User: A methionine on one of the target's strands stands out at this site. How does this 92-residue minibinder meet it?

The target is TssD, a type VI secretion system tube protein from Enterobacterales: MSDIIYMRVEGRSQNLLSQNASSFASIGNKYQIGHEDECYIYHVNSSAYRDLATNIGHMSLTKLIDRATPLLSLALSNEEELNIEMSFYRHTGTQSYELYFKTIFKKAYITQQNIAMGNDSAQSDIETLMVRYGDVTHKHVTANTHGYIVWSDKQKQD

The starting binder is: GDEKVLRVFGIMMDAAERLRKRGLEASFTQSKELVDGELRLAFLLVVESPHATYKLKVFVDGSDGVEADDIVAMFRRILDVEEAVAALNHHN

Backbone model:
Amino acid sequence: MSDIIYMRVEGRSQNLLSQNASSFASIGNKYQIGHEDECYIYHVNSSAYRDLATNIGHMSLTKLIDRATPLLSLALSNEEELNIEMSFYRHTGTQSYELYFKTIFKKAYITQQNIAMGNDSAQSDIETLMVRYGDVTHKHVTANTHGYIVWSDKQKQD
Amino acid sequence: GDEKVLRVFGIMMDAAERLRKRGLEASFTQSKELVDGELRLAFLLVVESPHATYKLKVFVDGSDGVEADDIVAMFRRILDVEEAVAALNHHN
Repeated sequence: MSDIIYMRVEGRSQNLLSQNASSFASIGNKYQIGHEDECYIYHVNSSAYRDLATNIGHMSLTKLIDRATPLLSLALSNEEELNIEMSFYRHTGTQSYELYFKTIFKKAYITQQNIAMGNDSAQSDIETLMVRYGDVTHKHVTANTHGYIVWSDKQKQD
Repeated sequence: GDEKVLRVFGIMMDAAERLRKRGLEASFTQSKELVDGELRLAFLLVVESPHATYKLKVFVDGSDGVEADDIVAMFRRILDVEEAVAALNHHN
């Protein structure tokens, strides 16, 4: 079973950065019907830990190079605050997928952007982002459970 | 501001793509670096050959005159030398 992961990115300055990121004009024959305004994500690694003074949330992801890529470069450069929503779909055992998990990162900032271009058939052109975030919400949609982490140390929360 | 960032981004994309067409793995990273107490935006181009890893750093605020053609030409010369050395040492 392999998951499908989509990412919606909204920024304070650029609004919907992921607009048309999975359209045909953006990623060609890998276009995603019904998810055109989301980035296609290969992998997400999210970690959080607590120490005595500071709670820090970090996330990294790999994605197709798409229409959002130069806008994400600007978001890094301008320290643009982002809201990032990840939607996880799993294979149902037939040729269909169901949404089973969501993760929402708020007060998120891109700290590094990497673009890797390979000529090896086993490695596609990929973009890797490193993200620091203030808030995260995890929701298991099918099991109807949820949890959240708010990094409130020295920060004002809503 | 944004124009200069997008210009350097485009240069890195162009250079990386052209180096990939020559059979290399190329990547670049944008991040902010602390240099003498100031955060400066930098692009780091990394090129992998069969024999070595090569790195080129470009700070956006010092990018005037940087062109993709010059970057590609520099790496082409480096790789030509690398291949020549490998041919001389071909004993397997």

Reply: The binder's first strand pairs with the target strand bearing that methionine, Met117, while its first helix reaches from there to a target helix. Every structure and outcome here is computed, with no binding measurements behind it. Each candidate is compared with the template, the best design so far.

User: Does D2S do anything to predicted binding?

Reply: Yes, it weakens it greatly. Asp2, in the binder's first helix, rests on the target's Leu74 and hydrogen-bonds to Asn78. Serine is shorter and uncharged, so it may lose that hold, though the candidate has no reliable placement to inspect.

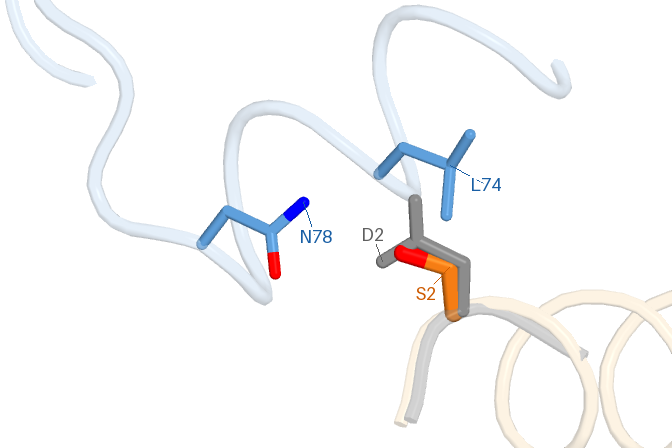
D2S near the target's Leu74 and Asn78, with the old side chain gray, the new one orange and target residues blue. These views use one predicted model apiece and draw its polar contacts as dashes; some don't hold up in repeat predictions, and the text doesn't count them.

User: Does R20W favour binding or disfavour it?

Reply: It strongly disfavours it in the prediction. The binder's helical Arg20 lies along the target's Met117, Gly118 and Asn119 and forms a salt bridge with Asp125. Tryptophan cannot supply that charge, and the modelled complex becomes uncertain.

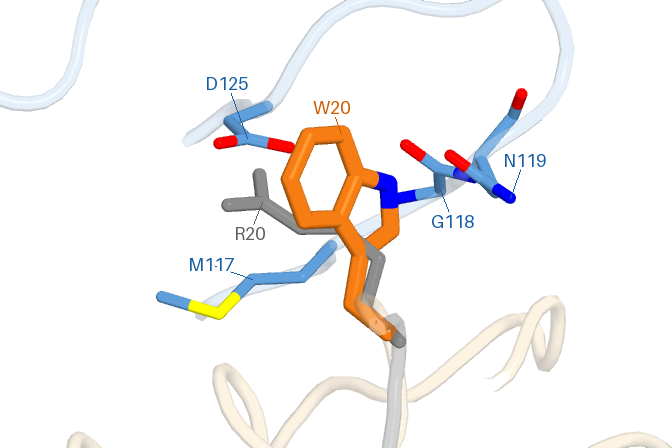
R20W laid onto the template's pose, with the target's Met117, Gly118, Asn119 and Asp125.

User: How do M13G and G23E together change binding?

Reply: They erode predicted binding sharply. The binder's Met13 covers the target's Met117, and its loop residue Gly23 grazes Asn119. Glycine removes that cover and may loosen the helix, but with both substitutions present and no dependable pose, neither can be singled out.

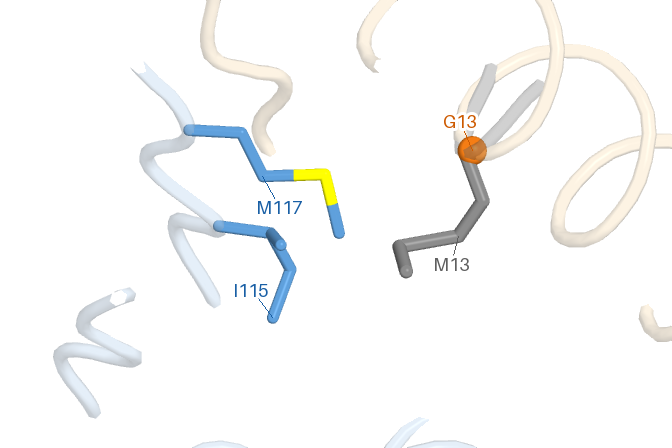
M13G beside the target's Ile115 and Met117.

User: Is T29S better, worse or a tie?

Reply: Worse, as predicted. Thr29, on the binder's first strand, touches the target's Gln112 and hydrogen-bonds to Asn114. Serine keeps the hydroxyl, so the missing methyl may matter for packing or strand stability, although the candidate's placement is uncertain.

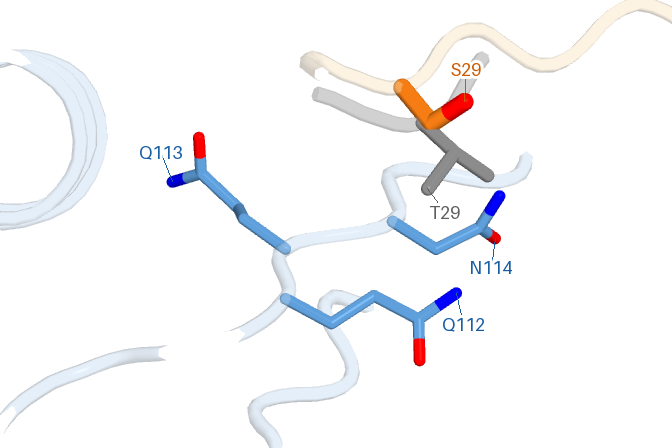
T29S with the target's Gln112, Gln113 and Asn114.

User: Do R20H and F28Y together affect binding?

Reply: Yes, they are expected to weaken it greatly, and no trustworthy complex emerges. Histidine is short and mostly neutral, a poor stand-in for arginine at the target's Asp125. Tyrosine adds a hydroxyl where the binder's Phe28 meets the target's Ile115. Either could be responsible.

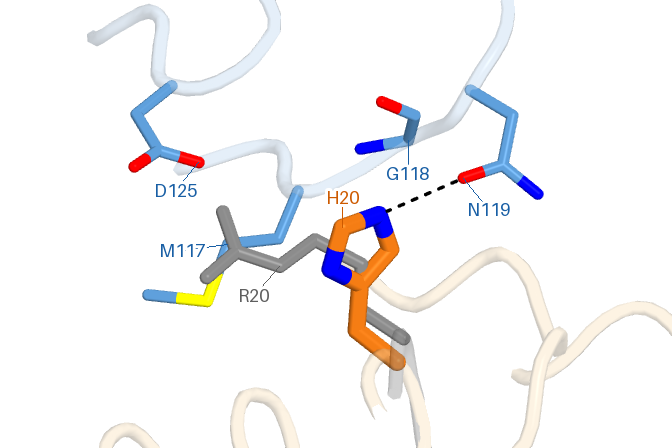
R20H with the target's Met117, Gly118, Asn119 and Asp125.

User: Is V5A favourable or unfavourable?

Reply: Unfavourable in the prediction. Val5, in the binder's helix, nestles against the target's Leu74 and Ser77. Alanine probably fills that space too poorly, though its position cannot be pinned down.

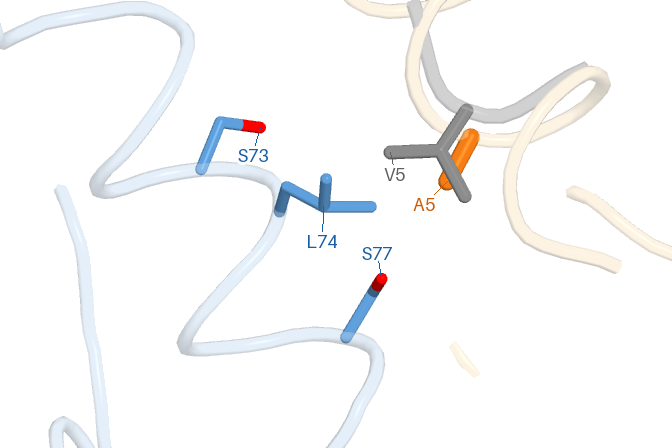
V5A against the target's Ser73, Leu74 and Ser77.

User: What does R20Y do?

Reply: It badly erodes predicted binding, leaving the pose unresolved. Like tryptophan, tyrosine offers a rigid, neutral ring where the target's Asp125 seems to need a flexible, positive partner.

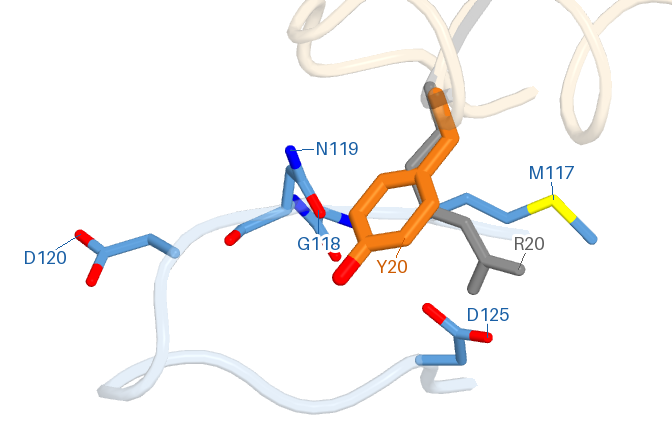
R20Y laid onto the template's pose, with the target's Met117 through Asp120 and Asp125.

User: Would you tag L6M better, worse or tie?

Reply: A predicted tie. In the binder's helix, methionine keeps leucine's contact with the target's Leu74 and also reaches Pro70, while the binder's Lys32 settles against the target's Glu79. Either hydrophobic chain appears adequate, so Leu6 stays.

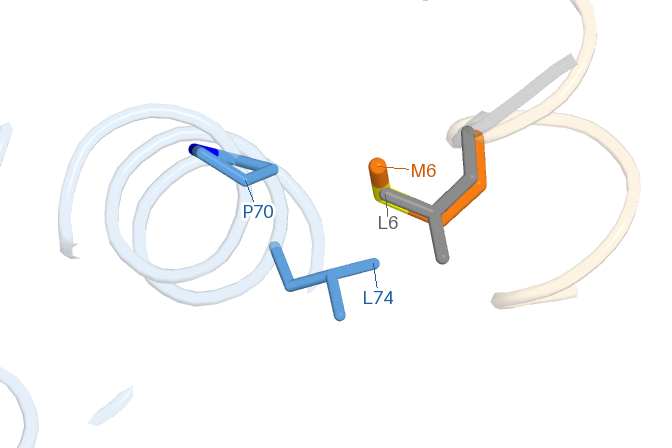
L6M beside the target's Pro70 and Leu74.

User: Does S27L do anything to binding?

Reply: Yes, the prediction is much weaker. The binder's Ser27 sits against the target's Ala116 along the paired strands. Leucine may crowd that spot, but there is no credible pose to confirm it.

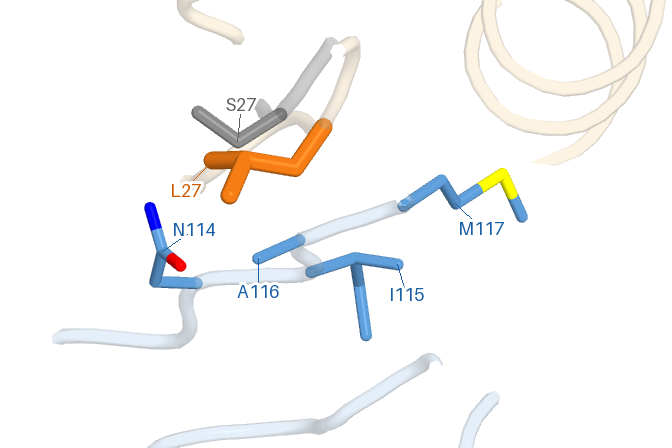
S27L laid onto the template's pose, with the target's Asn114 through Met117.

User: Does E17R favour binding or disfavour it?

Reply: It favours predicted binding and becomes the template. Both side chains only brush the target's Met117 from the binder's helix, and the binder's Leu6 gains contact with the target's Pro70. That explains little, though a positive charge may suit the region around the target's Asp125.

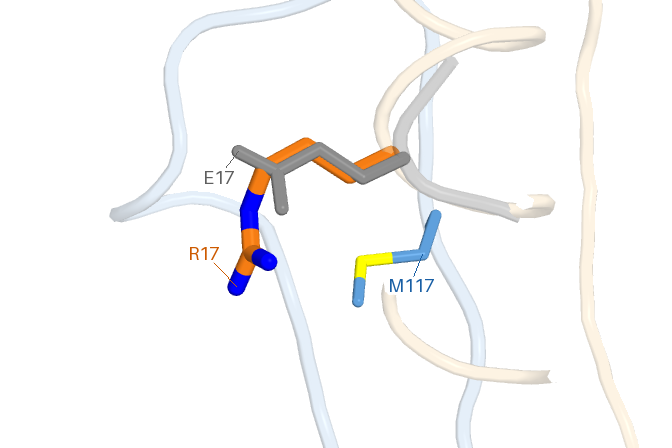
E17R near the target's Met117.

User: How does A26L change binding?

Reply: It leaves predicted binding about as is. This binder strand position keeps its backbone hydrogen bond to the target's Met117, and leucine adds side-chain contact there without evident benefit. The template keeps alanine.

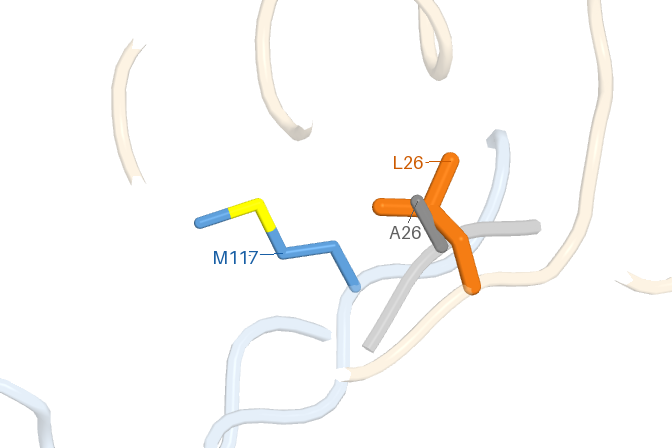
A26L beside the target's Met117.

User: What tag goes on R20N with F28V?

Reply: Worse, by prediction. The binder's Asn20 still touches the target's Met117 but loses the Asp125 salt bridge and a hydrogen bond to the Gly118 backbone. The binder's Val28 keeps its backbone bond to the target's Ile115 but no longer covers the side chain. The binder's Arg17 takes over Asp125, its Met13 reaches Ile115 and its Ser31 meets Gln112, apparently without making up for the combined losses.

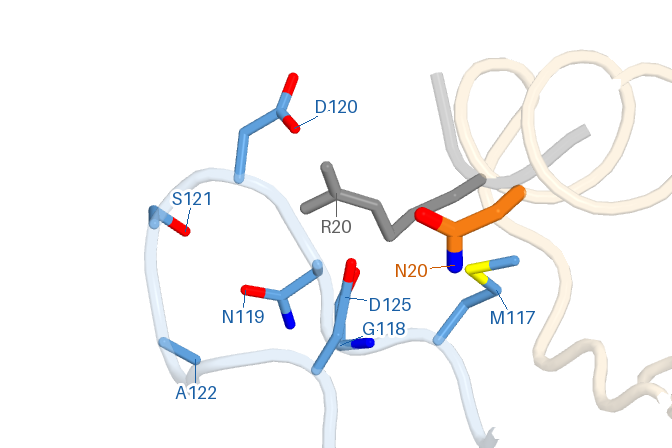
R20N with the target's Met117 through Ala122 and Asp125.

User: Does Q30S affect binding at all?

Reply: Not really, it is predicted to be neutral, so it is not kept. Gln30, on the binder's strand, hydrogen-bonds to the target's Ser73 and Gln113 and touches Leu76. Serine retains only the bonds to Gln113, and the binder's Phe9 leaves Ser73 too. The polar links to Ser73 therefore seem dispensable.

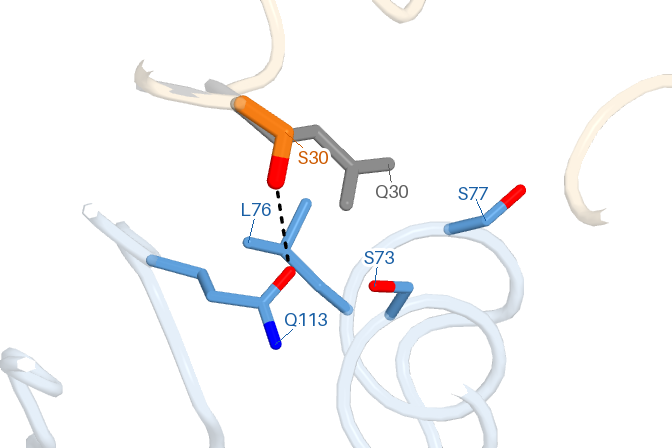
Q30S among the target's Ser73, Leu76, Ser77 and Gln113.

User: Does A26V help binding or hinder it?

Reply: It helps in the prediction and joins the template. The backbone bond to the target's Met117 persists, and the contacts offer no clear explanation. Valine favours strands more than alanine or leucine does, so it may steady the binder's pairing edge.

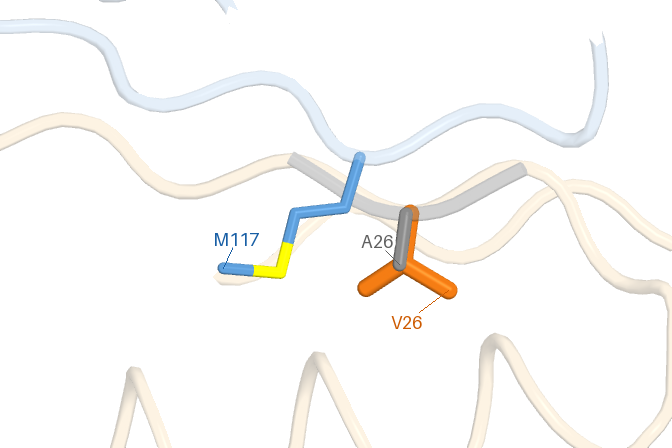
A26V beside the target's Met117.

User: Briefly, what does Q30L do?

Reply: It boosts predicted binding and is carried forward. Leucine keeps the backbone bond to the target's Gln113 and lies against Ser73 and Leu76, giving up glutamine's side-chain hydrogen bonds. The binder's Phe9 again leaves Ser73. Since serine merely ties here, the gain plausibly comes from nonpolar filling.

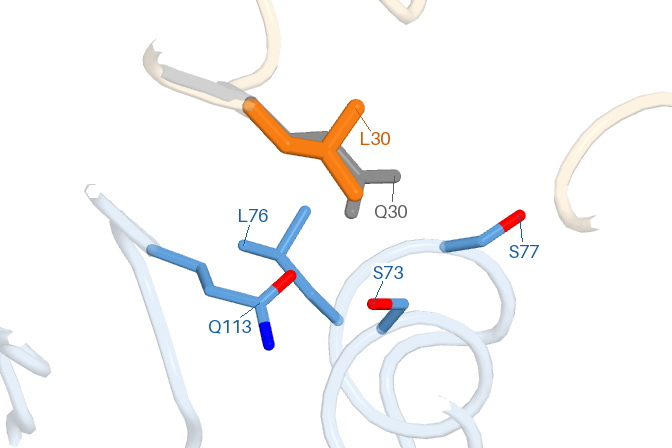
Q30L among the target's Ser73, Leu76, Ser77 and Gln113.

User: Is F9V with A16S better, worse or a tie?

Reply: Predicted worse. In the binder's helix, Phe9 spans the target's Thr69 and Ile115, whereas valine only skims Ser73. The binder's Ser16 touches the target's Met117 as alanine does, but its Val26 loses a side-chain contact there. Reduced packing or the added polarity could be to blame.

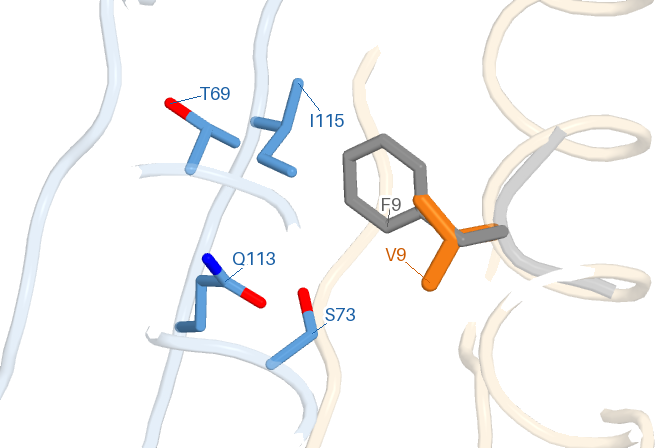
F9V with the target's Thr69, Ser73, Gln113 and Ile115.

User: Do F9L and G23V together do anything to binding?

Reply: Yes, they strengthen it in the prediction, and both enter the template. The binder's Leu9 trades the target's Thr69 and Ile115 for Pro70. In the binder's loop, where glycine has no steady contact, the Val23 backbone hydrogen-bonds to the target's Asn119. The binder's Leu24 also pairs with Asn119, and its Glu25 meets Ala116, while its Arg20 packs less against Gly118 and Asn119 and its Val26 less against Met117. Longer strand pairing may explain the gain, but neither substitution is tested alone.

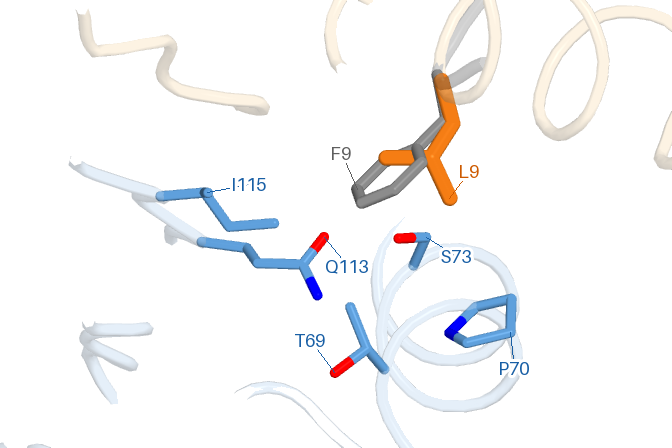
F9L with the target's Thr69, Pro70, Ser73, Gln113 and Ile115.

User: Which design comes out best overall?

Reply: The one carrying F9L, E17R, G23V, A26V and Q30L. Its predicted binding is far better than the starting design's, and its interface is modelled with confidence.

Its sequence is: GDEKVLRVLGIMMDAARRLRKRVLEVSFTLSKELVDGELRLAFLLVVESPHATYKLKVFVDGSDGVEADDIVAMFRRILDVEEAVAALNHHN

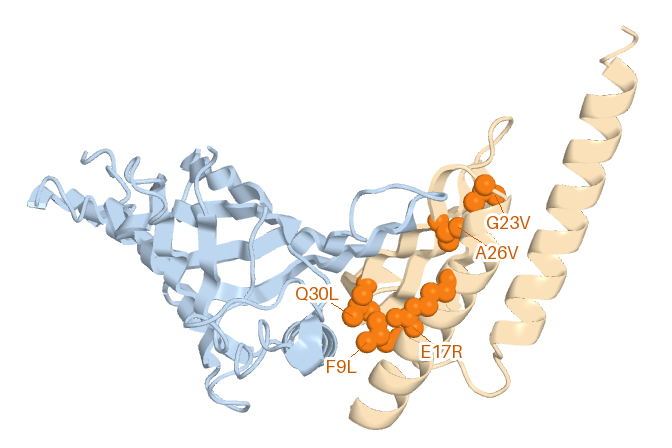
The final complex, with the target pale blue, the binder pale orange and the substituted side chains as orange spheres.

User: So what does this target want from a binder?

Reply: The predictions favour a strand that pairs with the target's backbone from Gln113 to Asn119. On that binder strand, they favour valine at 26, a small residue at 27, threonine at 29 and leucine at 30, with Phe28 retained over the target's Ile115.

On the binder's helix, the favoured design has Asp2 bonding to the target's Asn78, hydrophobic residues at 5, 6 and 9 against Leu74 and Pro70, and Met13 over Met117. Arginine is preferred at 17 and at 20, where it pairs with the target's Asp125. Leu9 and Val23 are supported only as a pair.

The predictions argue against aromatic rings at binder position 20, bulk at 27, and trimming the side chains at 2, 5 or 29.